The target is a bacterial DksA C4-type domain-containing protein.

Target sequence: MDKALEQKLIERWPNWFNTEGDVRDTAMPRGFEHGDGWFDILWRLCVDLEPLVAEFEQAAGCQFEILQVKEKFGELRIHVNHANDAIRERIGVAKEEAYRTCEVCGQPGQRREGGWIKTLCDEHAGAHGEHQGSPEFEQQ

Starting nanobody, numbered sequentially along its chain: DVQLQESGGGLVQAGGSLRLSCAASGSISDFFNVGWWRQAPGKEREFVARIYFTEIIKLADSVKGRFTISIDSAENTLALQMNRLKPEDTAVYYCFATSTERYWGQGTQVTVSS

This is the structural model for those sequences.
Amino acid sequence: MDKALEQKLIERWPNWFNTEGDVRDTAMPRGFEHGDGWFDILWRLCVDLEPLVAEFEQAAGCQFEILQVKEKFGELRIHVNHANDAIRERIGVAKEEAYRTCEVCGQPGQRREGGWIKTLCDEHAGAHGEHQGSPEFEQQ
Amino acid sequence: DVQLQESGGGLVQAGGSLRLSCAASGSISDFFNVGWWRQAPGKEREFVARIYFTEIIKLADSVKGRFTISIDSAENTLALQMNRLKPEDTAVYYCFATSTERYWGQGTQVTVSS
């Protein structure tokens, strides 16, 4: 993702995004491994997670971290160290939104098959050379 | 309660210019993402331009070099300067602003004649 956009997320939630950690423990030193089109999804996710994480950390006596954020097979993948059901549910909402959102520009999109599976709008699918009619990826 | 209102649309010849404005009922700088989408007849709504955090600008490839997006903090308005307009730019242009939710204006018609 654009480094200036990544920096906005890291600066706002510095305790969640350890960019100097050992790669055996966190992938966040690699940054956010997806296109800019999902930035709004991540920003809104993190805002909604603030009260959920604060309550969870207090109750569980733990420190919440986001260990990896990436695209794989057209899916937004978010790995965290600790979560309760409320945190997992809100992450799931973000993932469902990403399934319908172009990774490049944030327009409505769908999963596209080809040599590389991506979630793209018609404009970016044409530029990418993806075939239309990809199977829906609803789970996982 | 956030309200957005576009102005500055109209009819213009190809190669001409228009400046769209979007007025907000609250401070535009309080939204992390503000910008413009457009919808041509019979087409889906399409991204045009946005500003993140009043500083990070993204433009659609189809408008790069022709359109400029800016915020006027003194007037509390978002602007879209459209130069070298083409018939393909004909659409209803919608202002948007995003915080906890995304808010939309009512739209302003831009018509570019050949």

Every structure and binding outcome here is a prediction, with no experimental measurement behind it.

Trial 1 changes the binder's F to G at position 32 and F to M at position 53. The predicted interaction with the target suffers greatly. In the starting design, F32 in CDR1 lies against target F39, D40, W43 and R44, while F53 in CDR2 meets target K8, F39 and W43. The variant cannot be placed reliably, probably because glycine and flexible methionine make poor replacements for rings covering an aromatic patch. The starting sequence remains the working design.

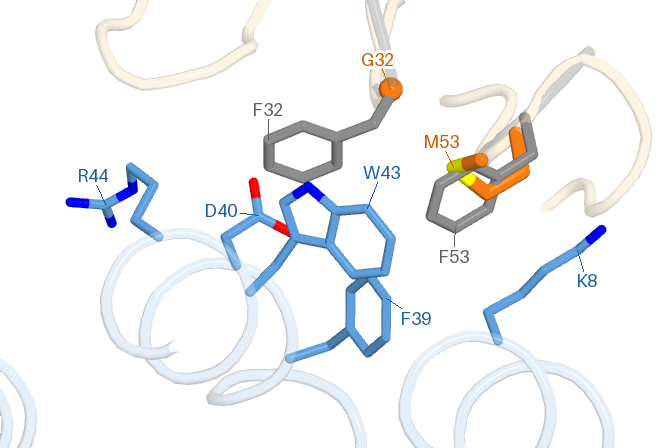
Binder F to G at 32 and F to M at 53 beside target K8, F39 and W43, with old side chains gray, new ones orange and target residues blue. Dashes in these pictures mark polar contacts in a single prediction; the text follows the consensus of the predictions, so the two can differ.

Trial 2 substitutes Y to F at position 52 and S to K at position 99. Swapping these in is expected to leave a much weaker binder. Binder Y52 rests against target L5, F39 and D40 and hydrogen-bonds to D40, while S99 only grazes target R44. No dependable binding mode emerges afterward. Phenylalanine lacks the bonding hydroxyl and lysine brings positive charge near an arginine, so either could be responsible.

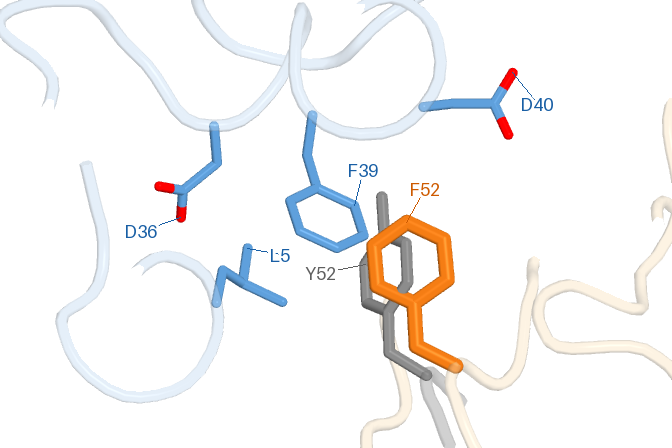
Binder Y to F at 52, with target L5, D36, F39 and D40.

Trial 3 changes F to V at position 32 and Y to R at position 52. In this model, the pair leaves the binder far worse at binding. Both original rings touch target F39, and without them the variant finds no convincing fit. Valine may be too short to cover the patch, and arginine too polar for target L5 and F39.

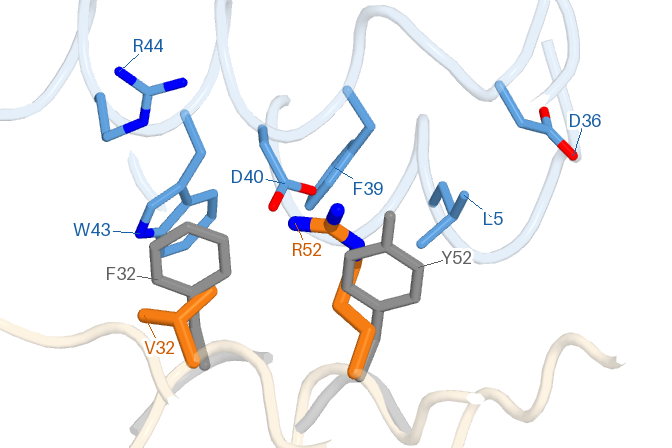
Binder F to V at 32 and Y to R at 52, with target L5, F39, D40 and W43.

Trial 4 combines N to K at position 33 with Y to Q at position 52. The variant shows sharply reduced predicted binding. Binder N33 and Y52 both hydrogen-bond to target D40, whereas the placement of their replacements is uncertain. Lysine and glutamine can also donate hydrogen bonds, which suggests that shape matters here as well as bonding capacity.

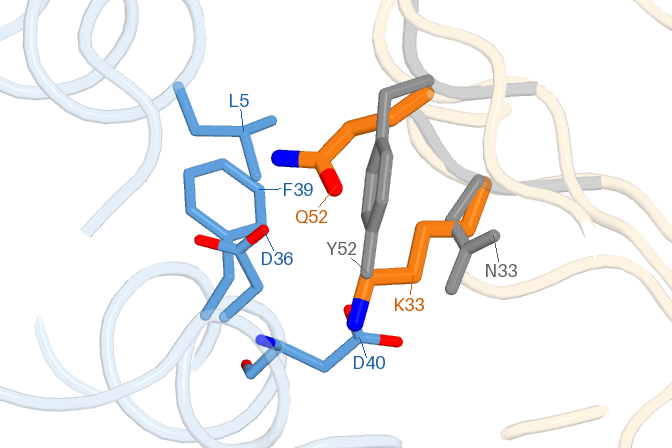
Binder N to K at 33 and Y to Q at 52, with target L5, F39 and D40.

Trial 5 substitutes E to K at position 55 and I to T at position 56. As far as modelled binding goes, this is highly detrimental. Binder E55 forms a salt bridge with target K8, and I56 nestles against target A4, L5 and K8. The variant has no well-defined position on the target. Plausibly, the charge reversal repels K8, while threonine offers that helix less nonpolar surface.

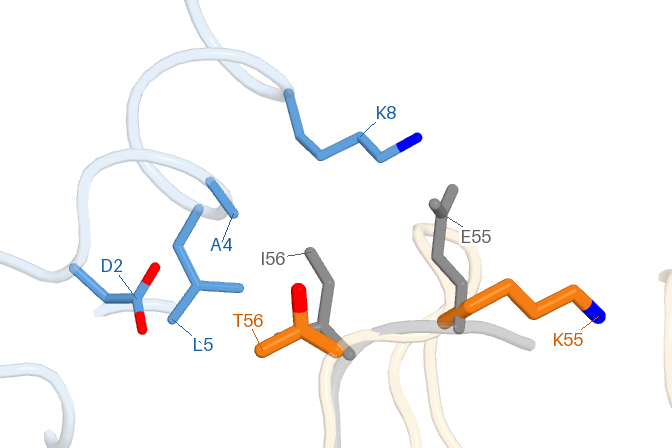
Binder E to K at 55 and I to T at 56, with target A4, L5 and K8.

Trial 6 changes F to I at position 32 and I to N at position 56. The computed outcome is a large loss of binding. The substitutions remove the ring beside target F39 and W43 and put a polar amide where isoleucine meets target A4 and L5. No reliable complex results, perhaps because both nonpolar patches are less well covered.

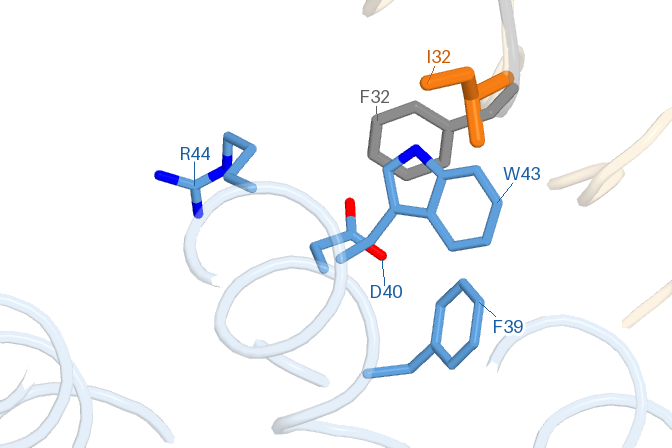
Binder F to I at 32, with target F39, D40, W43 and R44.

Trial 7 changes T to R at position 100 and R to K at position 102, both in CDR3. The predicted interaction benefits. Binder T100 only brushes target R44, whereas the longer R100 reaches target V47. Meanwhile, the salt bridge from binder R102 to target D40 disappears, and K102 sits near the like-charged target R44. That exchange looks unfavorable, so the contacts do not fully explain the gain. This variant becomes the working design.

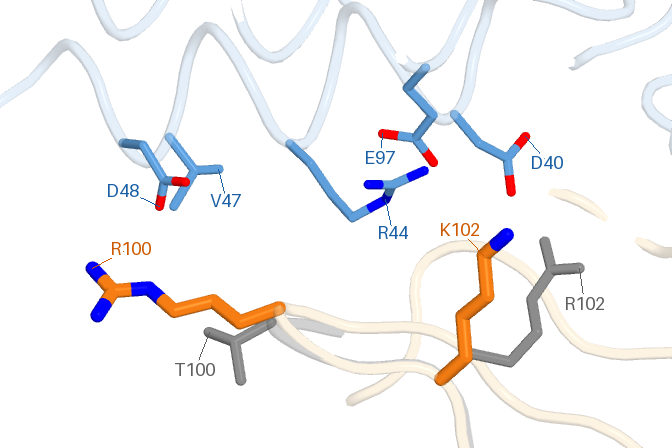
Binder T to R at 100 and R to K at 102, with target D40, R44, V47, D48 and E97.

Trial 8 substitutes Y to N at position 52 and T to N at position 98. Swapping in these asparagines is predicted to give a far weaker binder than the working design. Binder T98 makes only glancing contact with target D40 and R44, while Y52 lies against target L5, F39 and D40. The variant cannot be positioned with confidence. Loss of the ring is a plausible cause, though position 98 may contribute.

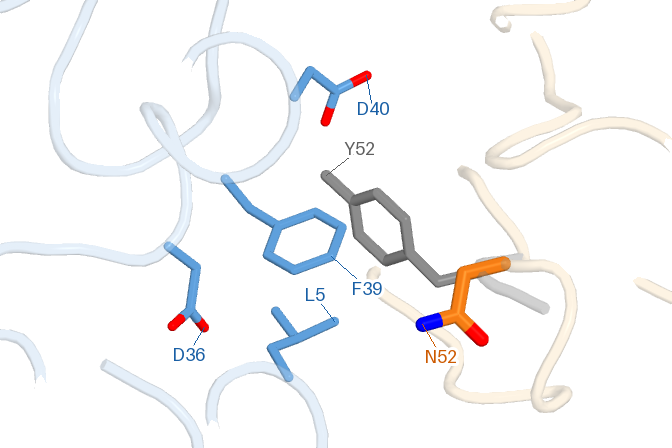
Binder Y to N at 52, with target L5, D36, F39 and D40.

Trial 9 changes I to L at position 56 and R to A at position 100. In this model, the nanobody appears worse at binding. Binder L56 keeps contact with target A4 and K8 but loses L5, and A100 gives up target V47 without finding a steady partner. Binder Y52 also loses its hydrogen bond and packing with target D40, so the effects seem to spread beyond the substituted positions.

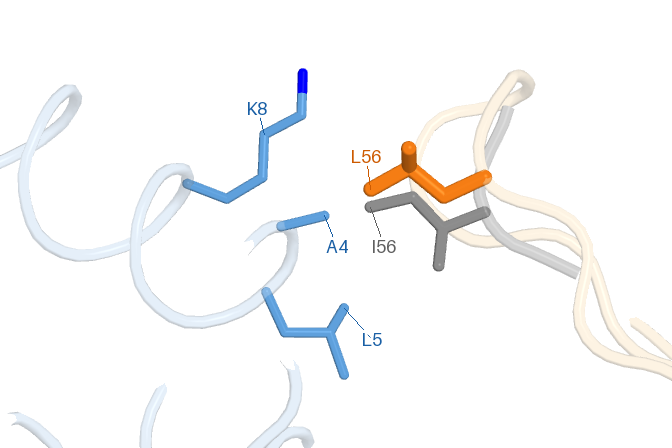
Binder I to L at 56, with target A4, L5 and K8.

Trial 10 pairs F to M at position 53 with R to K at position 100. The variant shows greatly reduced computed binding. In the working design, F53 covers target K8, F39 and W43 and R100 touches target V47, but the variant yields no trustworthy arrangement. Methionine stays nonpolar and lysine stays positive, so preserving broad chemical class is apparently not enough at one or both sites.

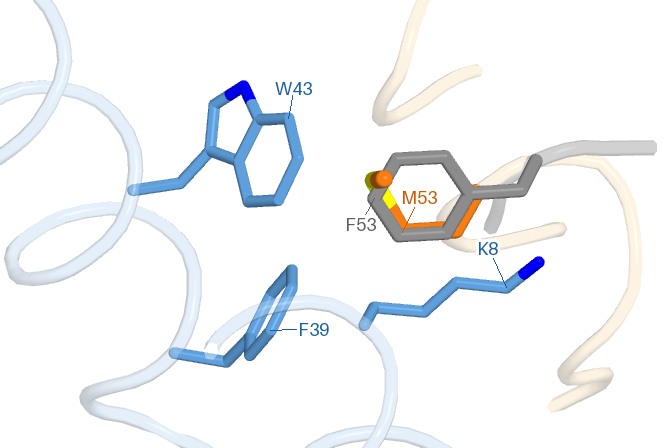
Binder F to M at 53, with target K8, F39 and W43.

Trial 11 substitutes N to V at position 33 and T to I at position 98. For predicted binding, this is highly beneficial. Binder V33 loses the hydrogen bond to target D40 and makes no lasting contact, while I98 settles against D40, which threonine only skimmed. Elsewhere, binder K102 gains a salt bridge with target D40, and framework E44 and R45 gain contact with target D122 and P108, respectively. Binder W37 loses contact with target Q107 and P108, and binder F47 loses its backbone hydrogen bond to Q107. Together, the new branched, nonpolar side chains may reseat the nanobody. Both are carried into the working design.

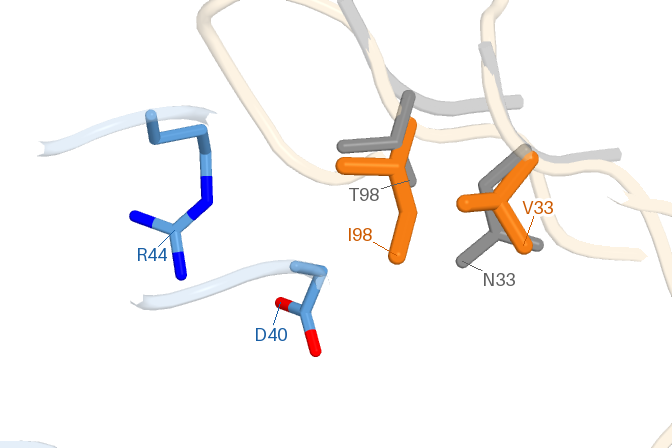
Binder N to V at 33 and T to I at 98, with target D40 and R44.

Trial 12 changes I to V at position 56 and I to K at position 98. The outcome is a large predicted loss of binding. Valine shortens the side chain facing target A4, L5 and K8, and lysine replaces the packing against target D40 with a flexible, charged chain. Lysine could in principle pair with D40, but target R44 is nearby and may repel it. The variant's placement is too uncertain to tell.

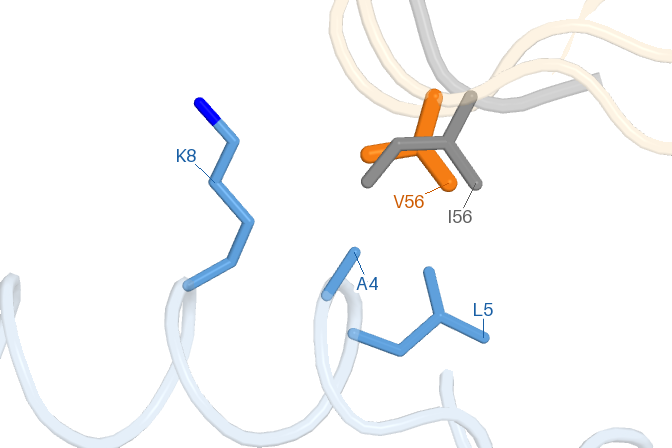
Binder I to V at 56, with target A4, L5 and K8.

Trial 13 combines Y to D at position 52 with I to L at position 56. The modelled interaction suffers severely. In the current working design, Y52 contacts target L5 and F39 without its earlier hydrogen bond, and I56 also touches L5. No credible complex emerges for the variant. Aspartate removes the ring and brings negative charge near target D36 and D40, a likely penalty on top of any from leucine.

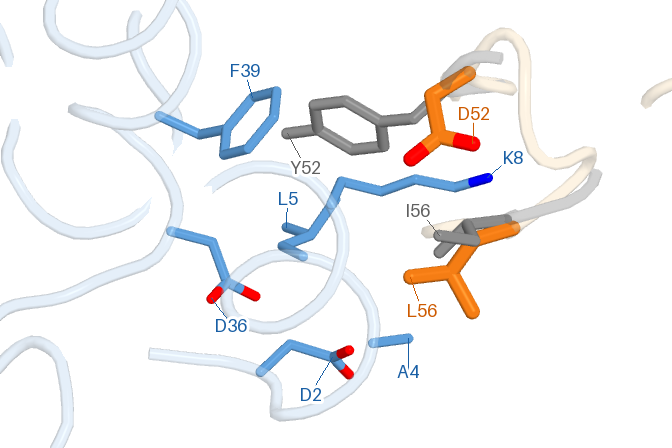
Binder Y to D at 52 and I to L at 56, with target A4, L5, K8, D36 and F39.

Trial 14 substitutes E to D at position 55 and I to L at position 56. Swapping these in is expected to make the nanobody a much weaker binder. Binder D55 keeps the salt bridge with target K8, but L56 touches only target A4 and L5, losing K8. Binder W37 regains target Q107 as binder R45 loses target P108. These modest shifts do not readily account for so large a drop.

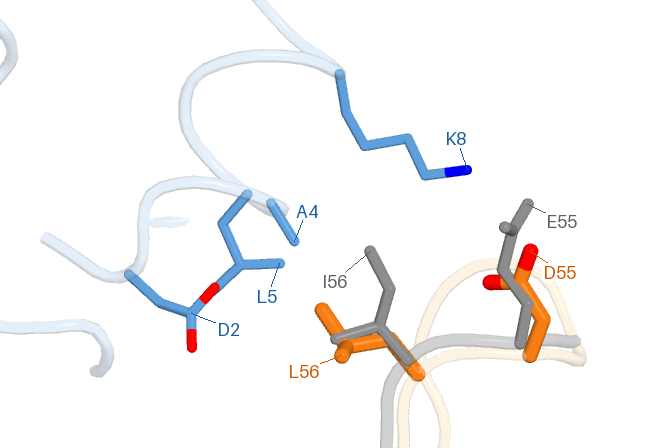
Binder E to D at 55 and I to L at 56, with target A4, L5 and K8.

Trial 15 changes K to L at position 58 and I to L at position 98. In this model, the nanobody ends up far worse at binding. Binder K58 forms salt bridges with target D2 and D36, whereas L58 scarcely reaches target L5 and D36. Binder L98 only grazes target D40 and R44. Binder K102 loses its bridge to D40 along with its proximity to R44, and binder R45 loses target P108. The missing salt bridges and looser packing probably outweigh a restored hydrogen bond from binder Y52 to D40.

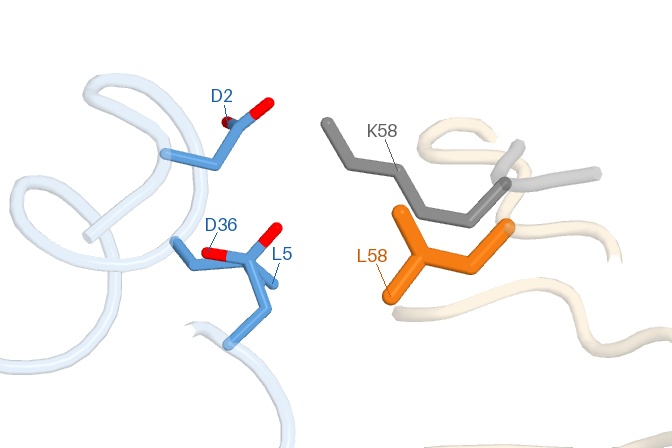
Binder K to L at 58, with target D2, L5 and D36.

The best design overall comes from trial 11 and carries N to V at position 33, T to I at 98, T to R at 100 and R to K at 102. It is predicted to bind far better than the start, with moderate confidence in the modelled interface.

Final sequence: DVQLQESGGGLVQAGGSLRLSCAASGSISDFFVVGWWRQAPGKEREFVARIYFTEIIKLADSVKGRFTISIDSAENTLALQMNRLKPEDTAVYYCFAISREKYWGQGTQVTVSS

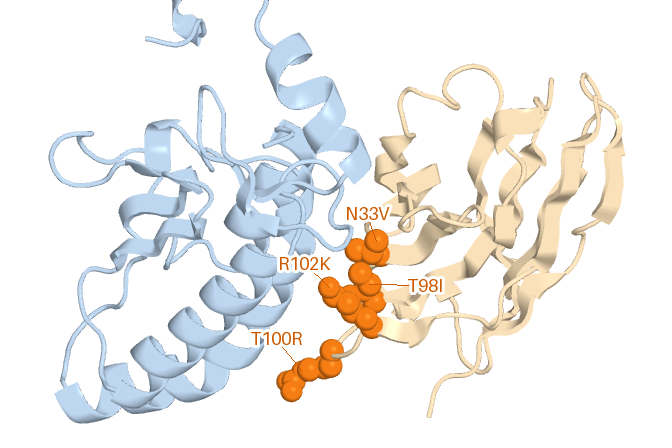
The final complex, with the target pale blue, the binder pale orange and side chains that differ from the start as orange spheres.

The predictions favor a binder with aromatic rings at F32, Y52 and F53, which together cover target L5, F39 and W43, and with isoleucine at 56 against target A4, L5 and K8. Around this core, they favor complementary charges: binder E55 for target K8, and binder K58 for target D2 and D36. They also favor V33 together with I98, which lies against target D40, and long, positive side chains in CDR3. In the final model, binder R100 pairs with target D48, and binder K102 with target D40 and E97. Binder R45, F47 and R50 engage the target loop from C105 to P108, though no trial varies them.

Because every trial changes a pair of residues, the preference at any single position is an inference. With that limit, the predictions argue against removing the rings, reversing the charge at 55, neutralizing 58, or putting polar side chains at 56 or 98. Even leucine in place of either isoleucine appears only in variants with weaker predicted binding, which suggests that this target selects for side-chain shape as well as chemistry.